Interviewer: This site on L-rhamnose mutarotase from Planctomycetota is mostly helical, with hydrophobic side chains lying among charged ones. How does a nanobody cover the greasy parts while satisfying their polar neighbors?

The target sequence is: MVPATSRRSRSYAASSEPRVKTFAQTLDLVDDPDRIAEYERHHASVWPEVLRGLRSIGIRSMRIWRTGPRLFMVFEADDDFDPARDYQAYTDDPRCRAWDDLMRPYQRRIPTADPDDGGWWTTMDLVFDQNAAAETTTEMRTDD

The starting nanobody is: EVQLVESGGGLVQAGGSLRLSCVASGIDFGSNINAWYRQPPGNERDWVATIYDSSKIYADSVKGRFTVSRDNAKNTLYLQMNSLEPEDTATYYCWDFESNIWGQGTLVTVSS

Predicted complex (target, then binder):
Amino acid sequence: MVPATSRRSRSYAASSEPRVKTFAQTLDLVDDPDRIAEYERHHASVWPEVLRGLRSIGIRSMRIWRTGPRLFMVFEADDDFDPARDYQAYTDDPRCRAWDDLMRPYQRRIPTADPDDGGWWTTMDLVFDQNAAAETTTEMRTDD
Amino acid sequence: EVQLVESGGGLVQAGGSLRLSCVASGIDFGSNINAWYRQPPGNERDWVATIYDSSKIYADSVKGRFTVSRDNAKNTLYLQMNSLEPEDTATYYCWDFESNIWGQGTLVTVSS
Repeated sequence: MVPATSRRSRSYAASSEPRVKTFAQTLDLVDDPDRIAEYERHHASVWPEVLRGLRSIGIRSMRIWRTGPRLFMVFEADDDFDPARDYQAYTDDPRCRAWDDLMRPYQRRIPTADPDDGGWWTTMDLVFDQNAAAETTTEMRTDD
Repeated sequence: EVQLVESGGGLVQAGGSLRLSCVASGIDFGSNINAWYRQPPGNERDWVATIYDSSKIYADSVKGRFTVSRDNAKNTLYLQMNSLEPEDTATYYCWDFESNIWGQGTLVTVSS
């Protein structure tokens, strides 16, 4: 569940007044039906200490989807969230670290992951933001 | 006071086996979450195995060679280590989730 630490996670900031940052990340599971089922069972009963740990570093919401062995995660965090700093603070708690350790045998980096990133989850680039595109068009058309 | 005491470390040849023990006092392991960690010389502490309820989960590097188990009557956590490799050389630590207490460790040295 806990997003993998990366040196620089990309976030999406909506137009001029977002209260949160949004991150999209992806990861694979070992392609074994029993291991996939175990991963999902763990996430049906996530330890309260992990949930408190995520909130304590400013993560406001997190959802993970799966298709086959592929996971997709979206989370929202406070405006001042810094992945490198804040994930370090999260993993300093041995109970949060233990959850992260427990997940590792189920996880595999996606084939295009940068081996130098250091984390398990790969940050996805924002390709399209409907509202940001509309605002940019309005600003460019407001000349006299 | 909660204490965890590891024992059973020592020098062993590659391919050999050892069984580590961790005896708890001041708490009962029960069906709670317990784990083994190891710290290779000059490196960070690294996860080895976790047991909770009947589930046993292992790091990929030890899966198939190591077995974690627990004897609640003796309040003891075990790590059976088979087919030892020089890369298994480390100080091995027992950890208890509920108390968040570590043992002091037991050294395992695997010679080639």

Designer: The structures are models, and every effect on binding is an estimate that no experiment has checked. Numbering is sequential along each chain, without an antibody scheme.

At the start, the binder's framework Tyr37 hydrogen-bonds to target Asp101, and framework Trp47 rests on target Asp101, Leu102 and Pro105. CDR2 covers target His42 and Leu102, while CDR3 lies around target Arg95. The target has its own Trp47, met by binder Ile33 and Phe97.

Interviewer: What does Asp53→Arg/Tyr58→Glu in CDR2 do?

Designer: Predicted affinity rises, and this becomes the current lead. Asp53 has no stable partner, whereas Arg53 brushes target Ser45. Residue 58 only grazes target Pro105 either way. Such faint contacts don't explain the gain.

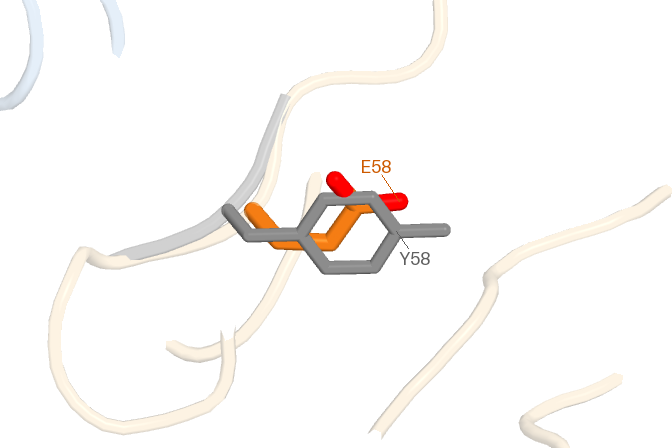
Tyr58→Glu, with the old side chain gray and the new orange; target residues, blue in close-ups, are too distant to appear here. Dashes in these pictures mark polar contacts in a single prediction; the description keeps to bonds found in a majority of the models.

Interviewer: And Ser55→Leu/Glu98→Leu, in CDR2 and CDR3?

Designer: That design is a poorer predicted binder, so it is dropped. Ser55 skims target His42, and Leu55 adds only glancing contacts with target Glu38, Leu102 and Tyr106. Leu98 keeps the backbone hydrogen bond to target Arg95. Elsewhere, binder Trp47 loses its packing on target Leu102, as does binder Tyr52 on target His42, which may account for the decline.

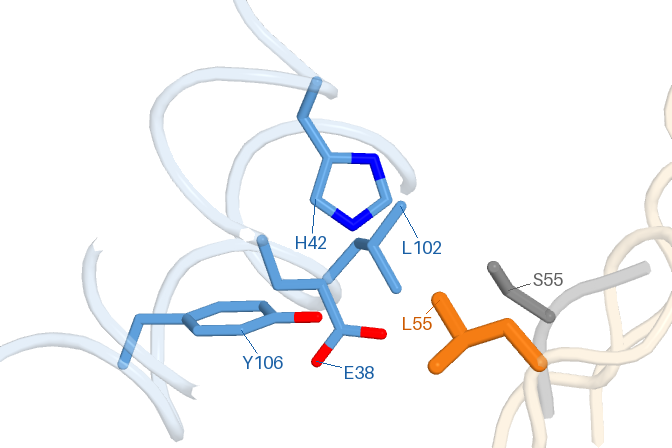
Ser55→Leu with target Glu38, His42, Leu102 and Tyr106.

Interviewer: How about Ile57→Thr alone, in CDR2?

Designer: Predicted affinity falls sharply. Ile57 lies against target Leu102 and Pro105, but with threonine the binder cannot be placed reliably. A hydroxyl may be unwelcome beside that nonpolar patch, though this is only an inference. Ile57 stays.

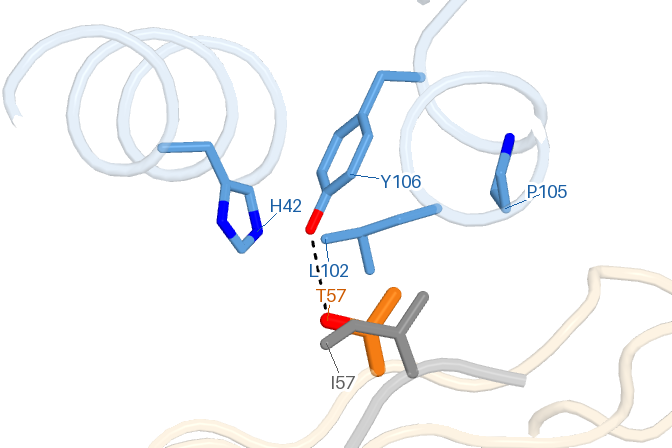
Ile57→Thr with target His42, Leu102, Pro105 and Tyr106.

Interviewer: What comes of Ile33→Pro/Tyr52→Asn/Ser54→Asp/Ser55→Leu, across CDR1 and CDR2?

Designer: It outperforms the current lead in silico, and all four mutations carry forward. Pro33 sits on target Trp47 as isoleucine does. Asn52 retains tyrosine's packing on target His42, Trp47 and Leu102 and its hydrogen bond to that tryptophan, then adds one to His42. Asp54 forms a salt bridge with target Arg41, where serine has no lasting contact. Leu55 now settles against target Glu38, Arg41 and His42, although binder Trp95 leaves target Pro94.

Leu55 also appears in the rejected pair, so its value may depend on its neighbors. No single mutation can take the credit.

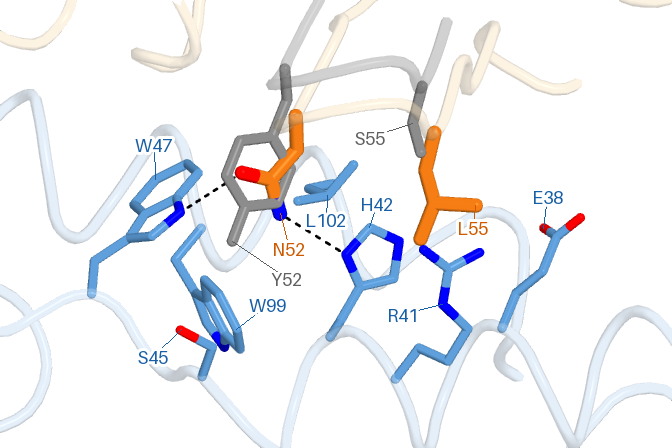
Tyr52→Asn/Ser55→Leu with target residues including Glu38, Arg41, His42, Trp47 and Leu102.

Interviewer: What about Gly30→Ala in CDR1?

Designer: Predicted affinity is essentially unchanged. Neither residue engages the target steadily, so the added methyl probably has nothing to act on. The current lead keeps Gly30.

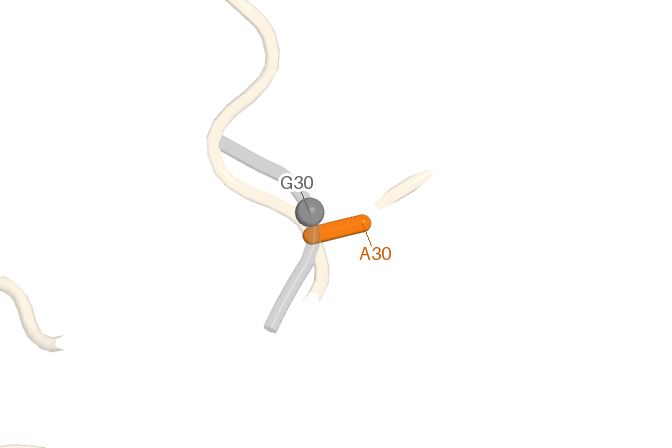
Gly30→Ala, with no target residue near enough to show.

Interviewer: How does Asn52→Tyr/Leu55→Ile in CDR2 fare?

Designer: It is predicted to bind worse and is set aside. Tyr52 holds on to target Trp47 but lacks asparagine's contacts with target His42 and Leu102. Ile55 makes only light contact where leucine packs. Binder Asp54 loses its salt bridge, and binder Trp47 comes off target Leu102. Contacts gained with target Pro94 and Arg97 apparently don't compensate. The larger ring, isoleucine's branching near the backbone, or both may unseat the loop.

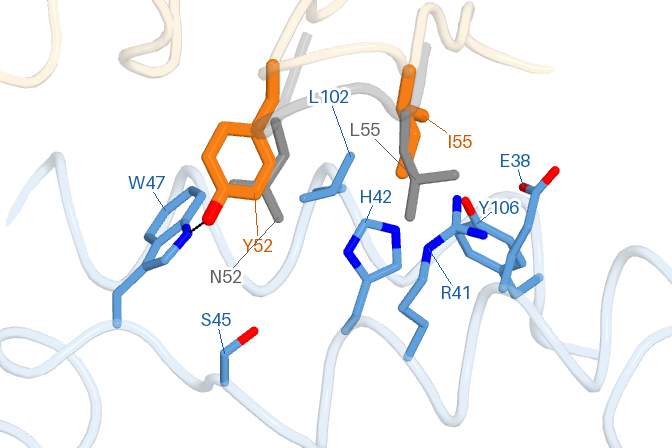
Asn52→Tyr/Leu55→Ile with target residues including Arg41, His42, Trp47 and Leu102.

Interviewer: And Ile57→Ala?

Designer: This is computed to be favorable and gives the new current lead. Ile57 by now packs against target Leu102, Pro105 and Tyr106, while alanine keeps only Tyr106. Lost contacts don't explain a gain, but a small nonpolar residue might let the remodeled CDR2 settle. Threonine is also smaller than isoleucine, yet it is polar, and its poor prediction comes from the earlier loop.

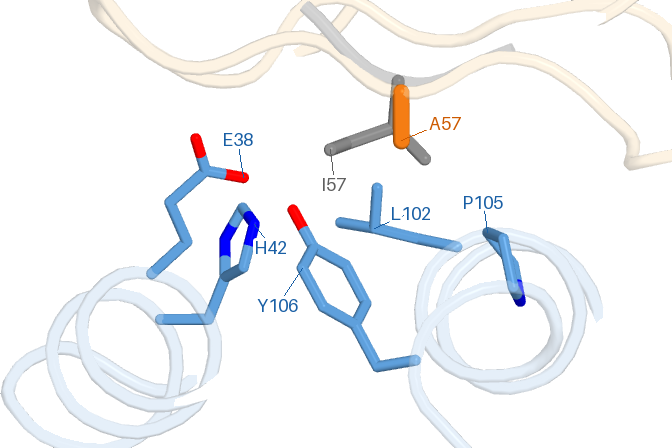
Ile57→Ala with target Glu38, His42, Leu102, Pro105 and Tyr106.

Interviewer: What happens with Asp54→Tyr in the same loop?

Designer: Predicted affinity falls, so Asp54 remains. The salt bridge to target Arg41 disappears, and tyrosine finds no steady partner. As a lone mutation, this suggests that the charge pair is useful.

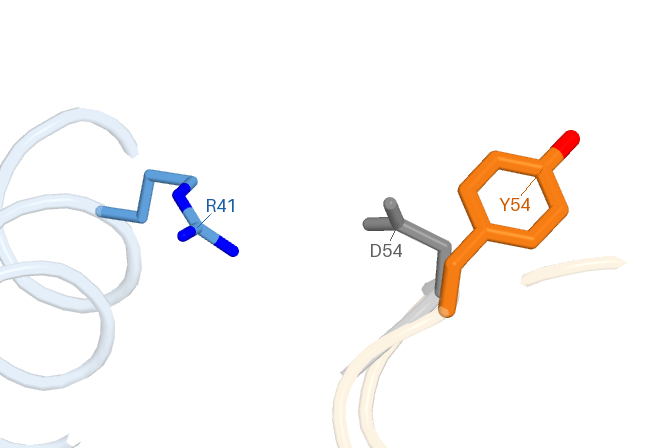
Asp54→Tyr with target Arg41.

Interviewer: And nearby Asn52→Leu?

Designer: It is a far poorer predicted binder, and Asn52 stays. Leucine is similar in size, but its side chain cannot hydrogen-bond to target His42 or Trp47, and only the packing on that tryptophan survives. Binder Ala57 also loses target Tyr106 and binder Asn100 loses target Arg95, though binder Trp95 regains target Pro94. The polar amide seems to be what suits this spot.

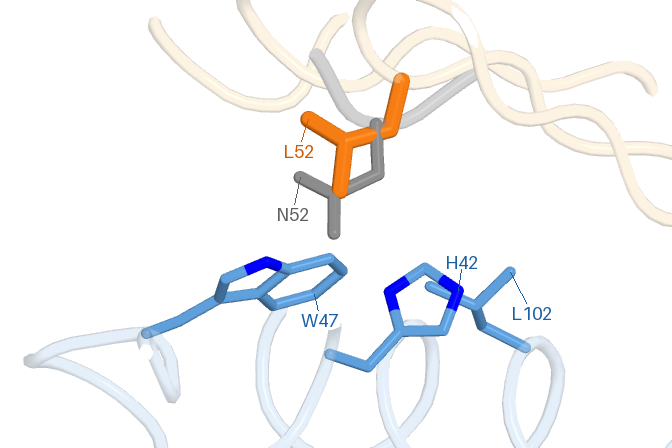
Asn52→Leu with target His42, Trp47 and Leu102.

Interviewer: What of Pro33→Val/Asn52→Leu/Phe97→Leu/Glu98→Gln, spanning all three CDRs?

Designer: It underperforms in silico and isn't kept. Val33 preserves the contact with target Trp47, which Leu52 scarcely reaches, and asparagine's hydrogen bonds are gone. Leu97 covers target Trp47, Glu49 and Arg95 as phenylalanine does, but binder residues 97 and 98 both lose their backbone bonds to Arg95. The missing hydrogen bonds are a plausible cause, though the contacts don't explain why the drop is smaller than with Leu52 alone.

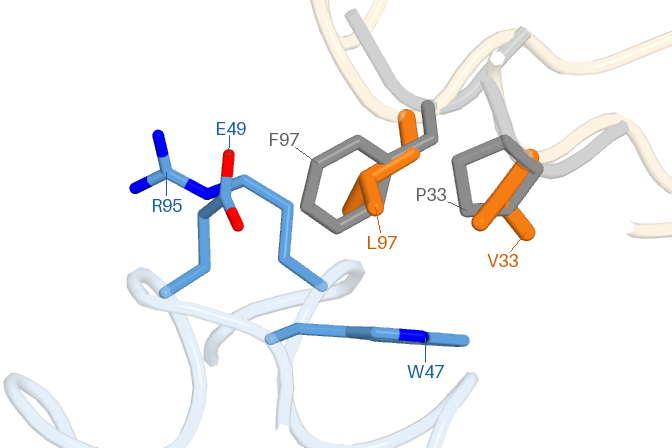
Pro33→Val/Phe97→Leu with target Trp47, Glu49 and Arg95.

Interviewer: How about Asp54→Arg/Leu55→Phe/Ala57→Asn/Phe97→Tyr?

Designer: It is predicted to bind much worse, leaving the current lead in place. No trustworthy arrangement emerges, so the new contacts are unknown. Arg54 would put a positive charge where aspartate pairs with target Arg41, but added bulk or polarity at the other three positions, all packed against the target, could also matter.

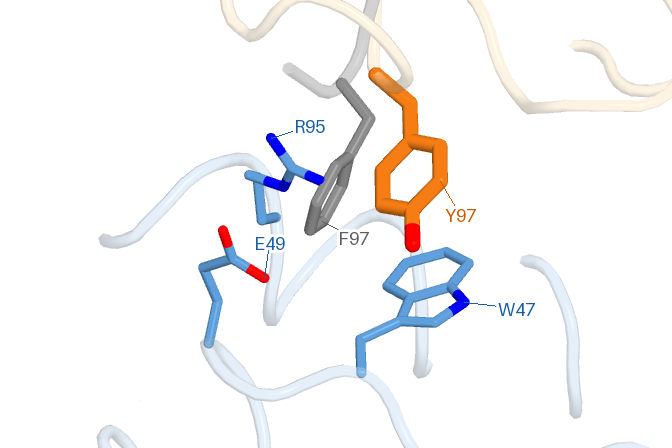
Phe97→Tyr with target Trp47, Glu49 and Arg95.

Interviewer: And Asp54→Leu/Glu98→Tyr?

Designer: That pair is computed to be strongly unfavorable and is discarded. Leucine cannot form aspartate's salt bridge with target Arg41. The binder's placement is too uncertain to say whether Tyr98 keeps glutamate's backbone bond to target Arg95.

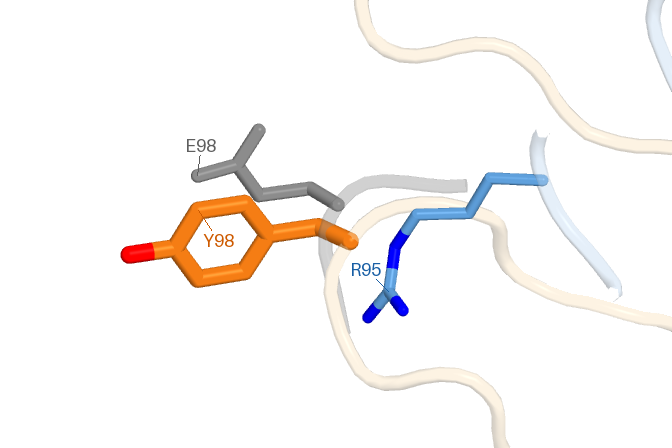
Glu98→Tyr with target Arg95.

Interviewer: What does Pro33→Val/Arg53→Trp/Asp54→Ile/Ser99→Tyr give?

Designer: Predicted affinity falls steeply, and none of these carries forward. The modeled complex is again unreliable. In the current lead, Pro33 rests on target Trp47, Arg53 grazes target Arg41 and Ser45, and Ser99 grazes target Arg95. Large aromatics may fit those margins badly, and Asp54's charge is removed too, but the effects can't be separated.

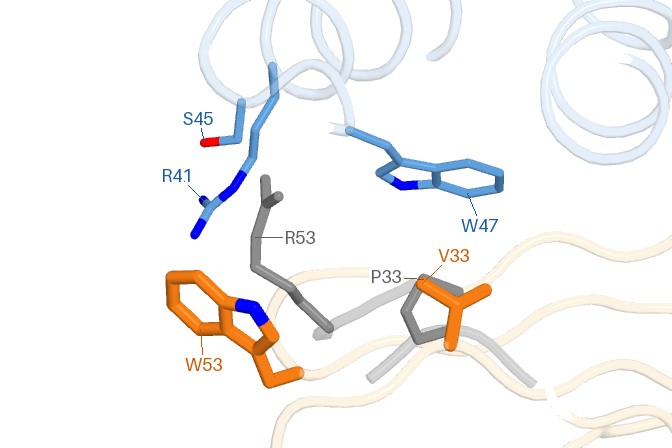
Pro33→Val/Arg53→Trp with target Arg41, Ser45 and Trp47.

Interviewer: And Asn34→Met/Asn52→Leu/Glu98→Gln/Asn100→Asp?

Designer: This design underperforms badly in silico, so the current lead stands. CDR1 residue 34 has no stable target contact in either form, and Gln98 retains the backbone bond to target Arg95. Asp100 keeps target Pro94 but loses Arg95, and binder Leu55 slips off target Glu38. Leu52 again forfeits the hydrogen bonds, making it the likeliest cause given its effect alone.

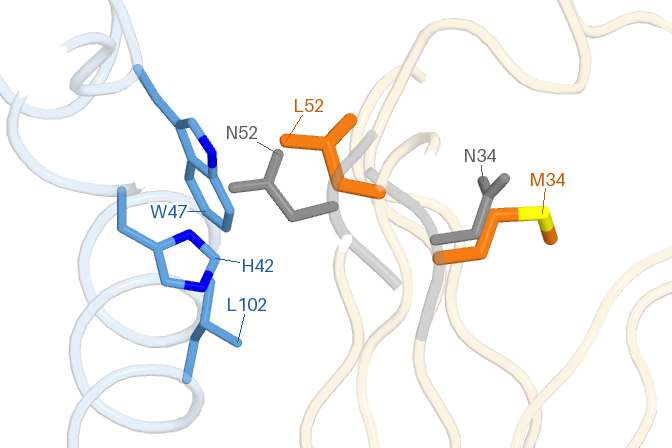
Asn34→Met/Asn52→Leu with target His42, Trp47 and Leu102.

Interviewer: What about Lys56→Thr/Glu58→Tyr/Trp95→Met/Phe97→Ile, in CDR2 and CDR3?

Designer: It is a better predicted binder and becomes the current lead. Before and after, residue 56 merely brushes target Glu38 and Tyr106, and residue 58 brushes target Pro105. Met95 lies on target Pro94, whereas tryptophan covers target Arg95 and Ala98. Ile97 keeps target Trp47 and Arg95 and trades Glu49 for Ala98.

The smaller hydrophobic residues may fit this helix better, but the contacts don't clearly explain the gain. Both backbone bonds to target Arg95 vanish, along with binder Ala57's packing on target Tyr106 and binder Asp60's salt bridge to target Arg108. Binder Glu98 also ends up near the like-charged target Glu49.

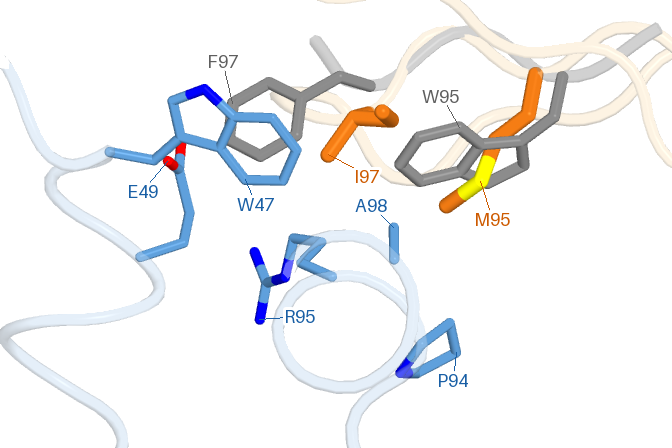
Trp95→Met/Phe97→Ile with target Trp47, Glu49, Pro94, Arg95 and Ala98.

Interviewer: Which design is best overall?

Designer: That one, which is predicted to bind far better than the start and has a confidently modeled interface. It carries Ile33→Pro/Tyr52→Asn/Asp53→Arg/Ser54→Asp/Ser55→Leu/Lys56→Thr/Ile57→Ala/Trp95→Met/Phe97→Ile, with Tyr58 restored.

Its sequence is: EVQLVESGGGLVQAGGSLRLSCVASGIDFGSNPNAWYRQPPGNERDWVATINRDLTAYADSVKGRFTVSRDNAKNTLYLQMNSLEPEDTATYYCMDIESNIWGQGTLVTVSS

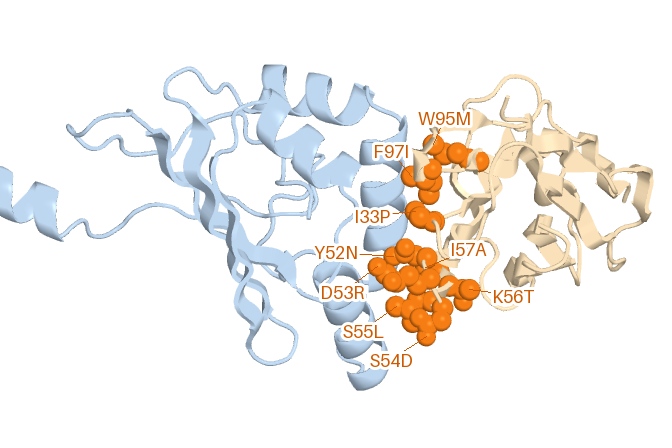
The whole final complex, target pale blue and binder pale orange, with side chains that differ from the start as orange spheres.

Interviewer: So what does this target want from a binder?

Designer: The predictions most clearly favor two polar anchors in CDR2: Asn52, whose compact amide hydrogen-bonds to target His42 and Trp47, and Asp54, whose negative charge meets target Arg41. In that loop they also prefer alanine to isoleucine at 57.

Other preferences come only from combined mutations: Arg53, which ends up hydrogen-bonded to target Ser45, Leu55 against the helix bearing target His42, and nonpolar Pro33, Met95 and Ile97 over the patch formed by target Trp47, Pro94, Arg95 and Ala98. The binder's Tyr37, Trp47 and Thr50 cover target Asp101, Leu102 and Pro105, but are never varied.

The predictions argue against leucine at binder position 52, giving up the acid at 54 and, more tentatively, polar side chains at 57. They favor hydrophobic packing that leaves the two polar anchors intact.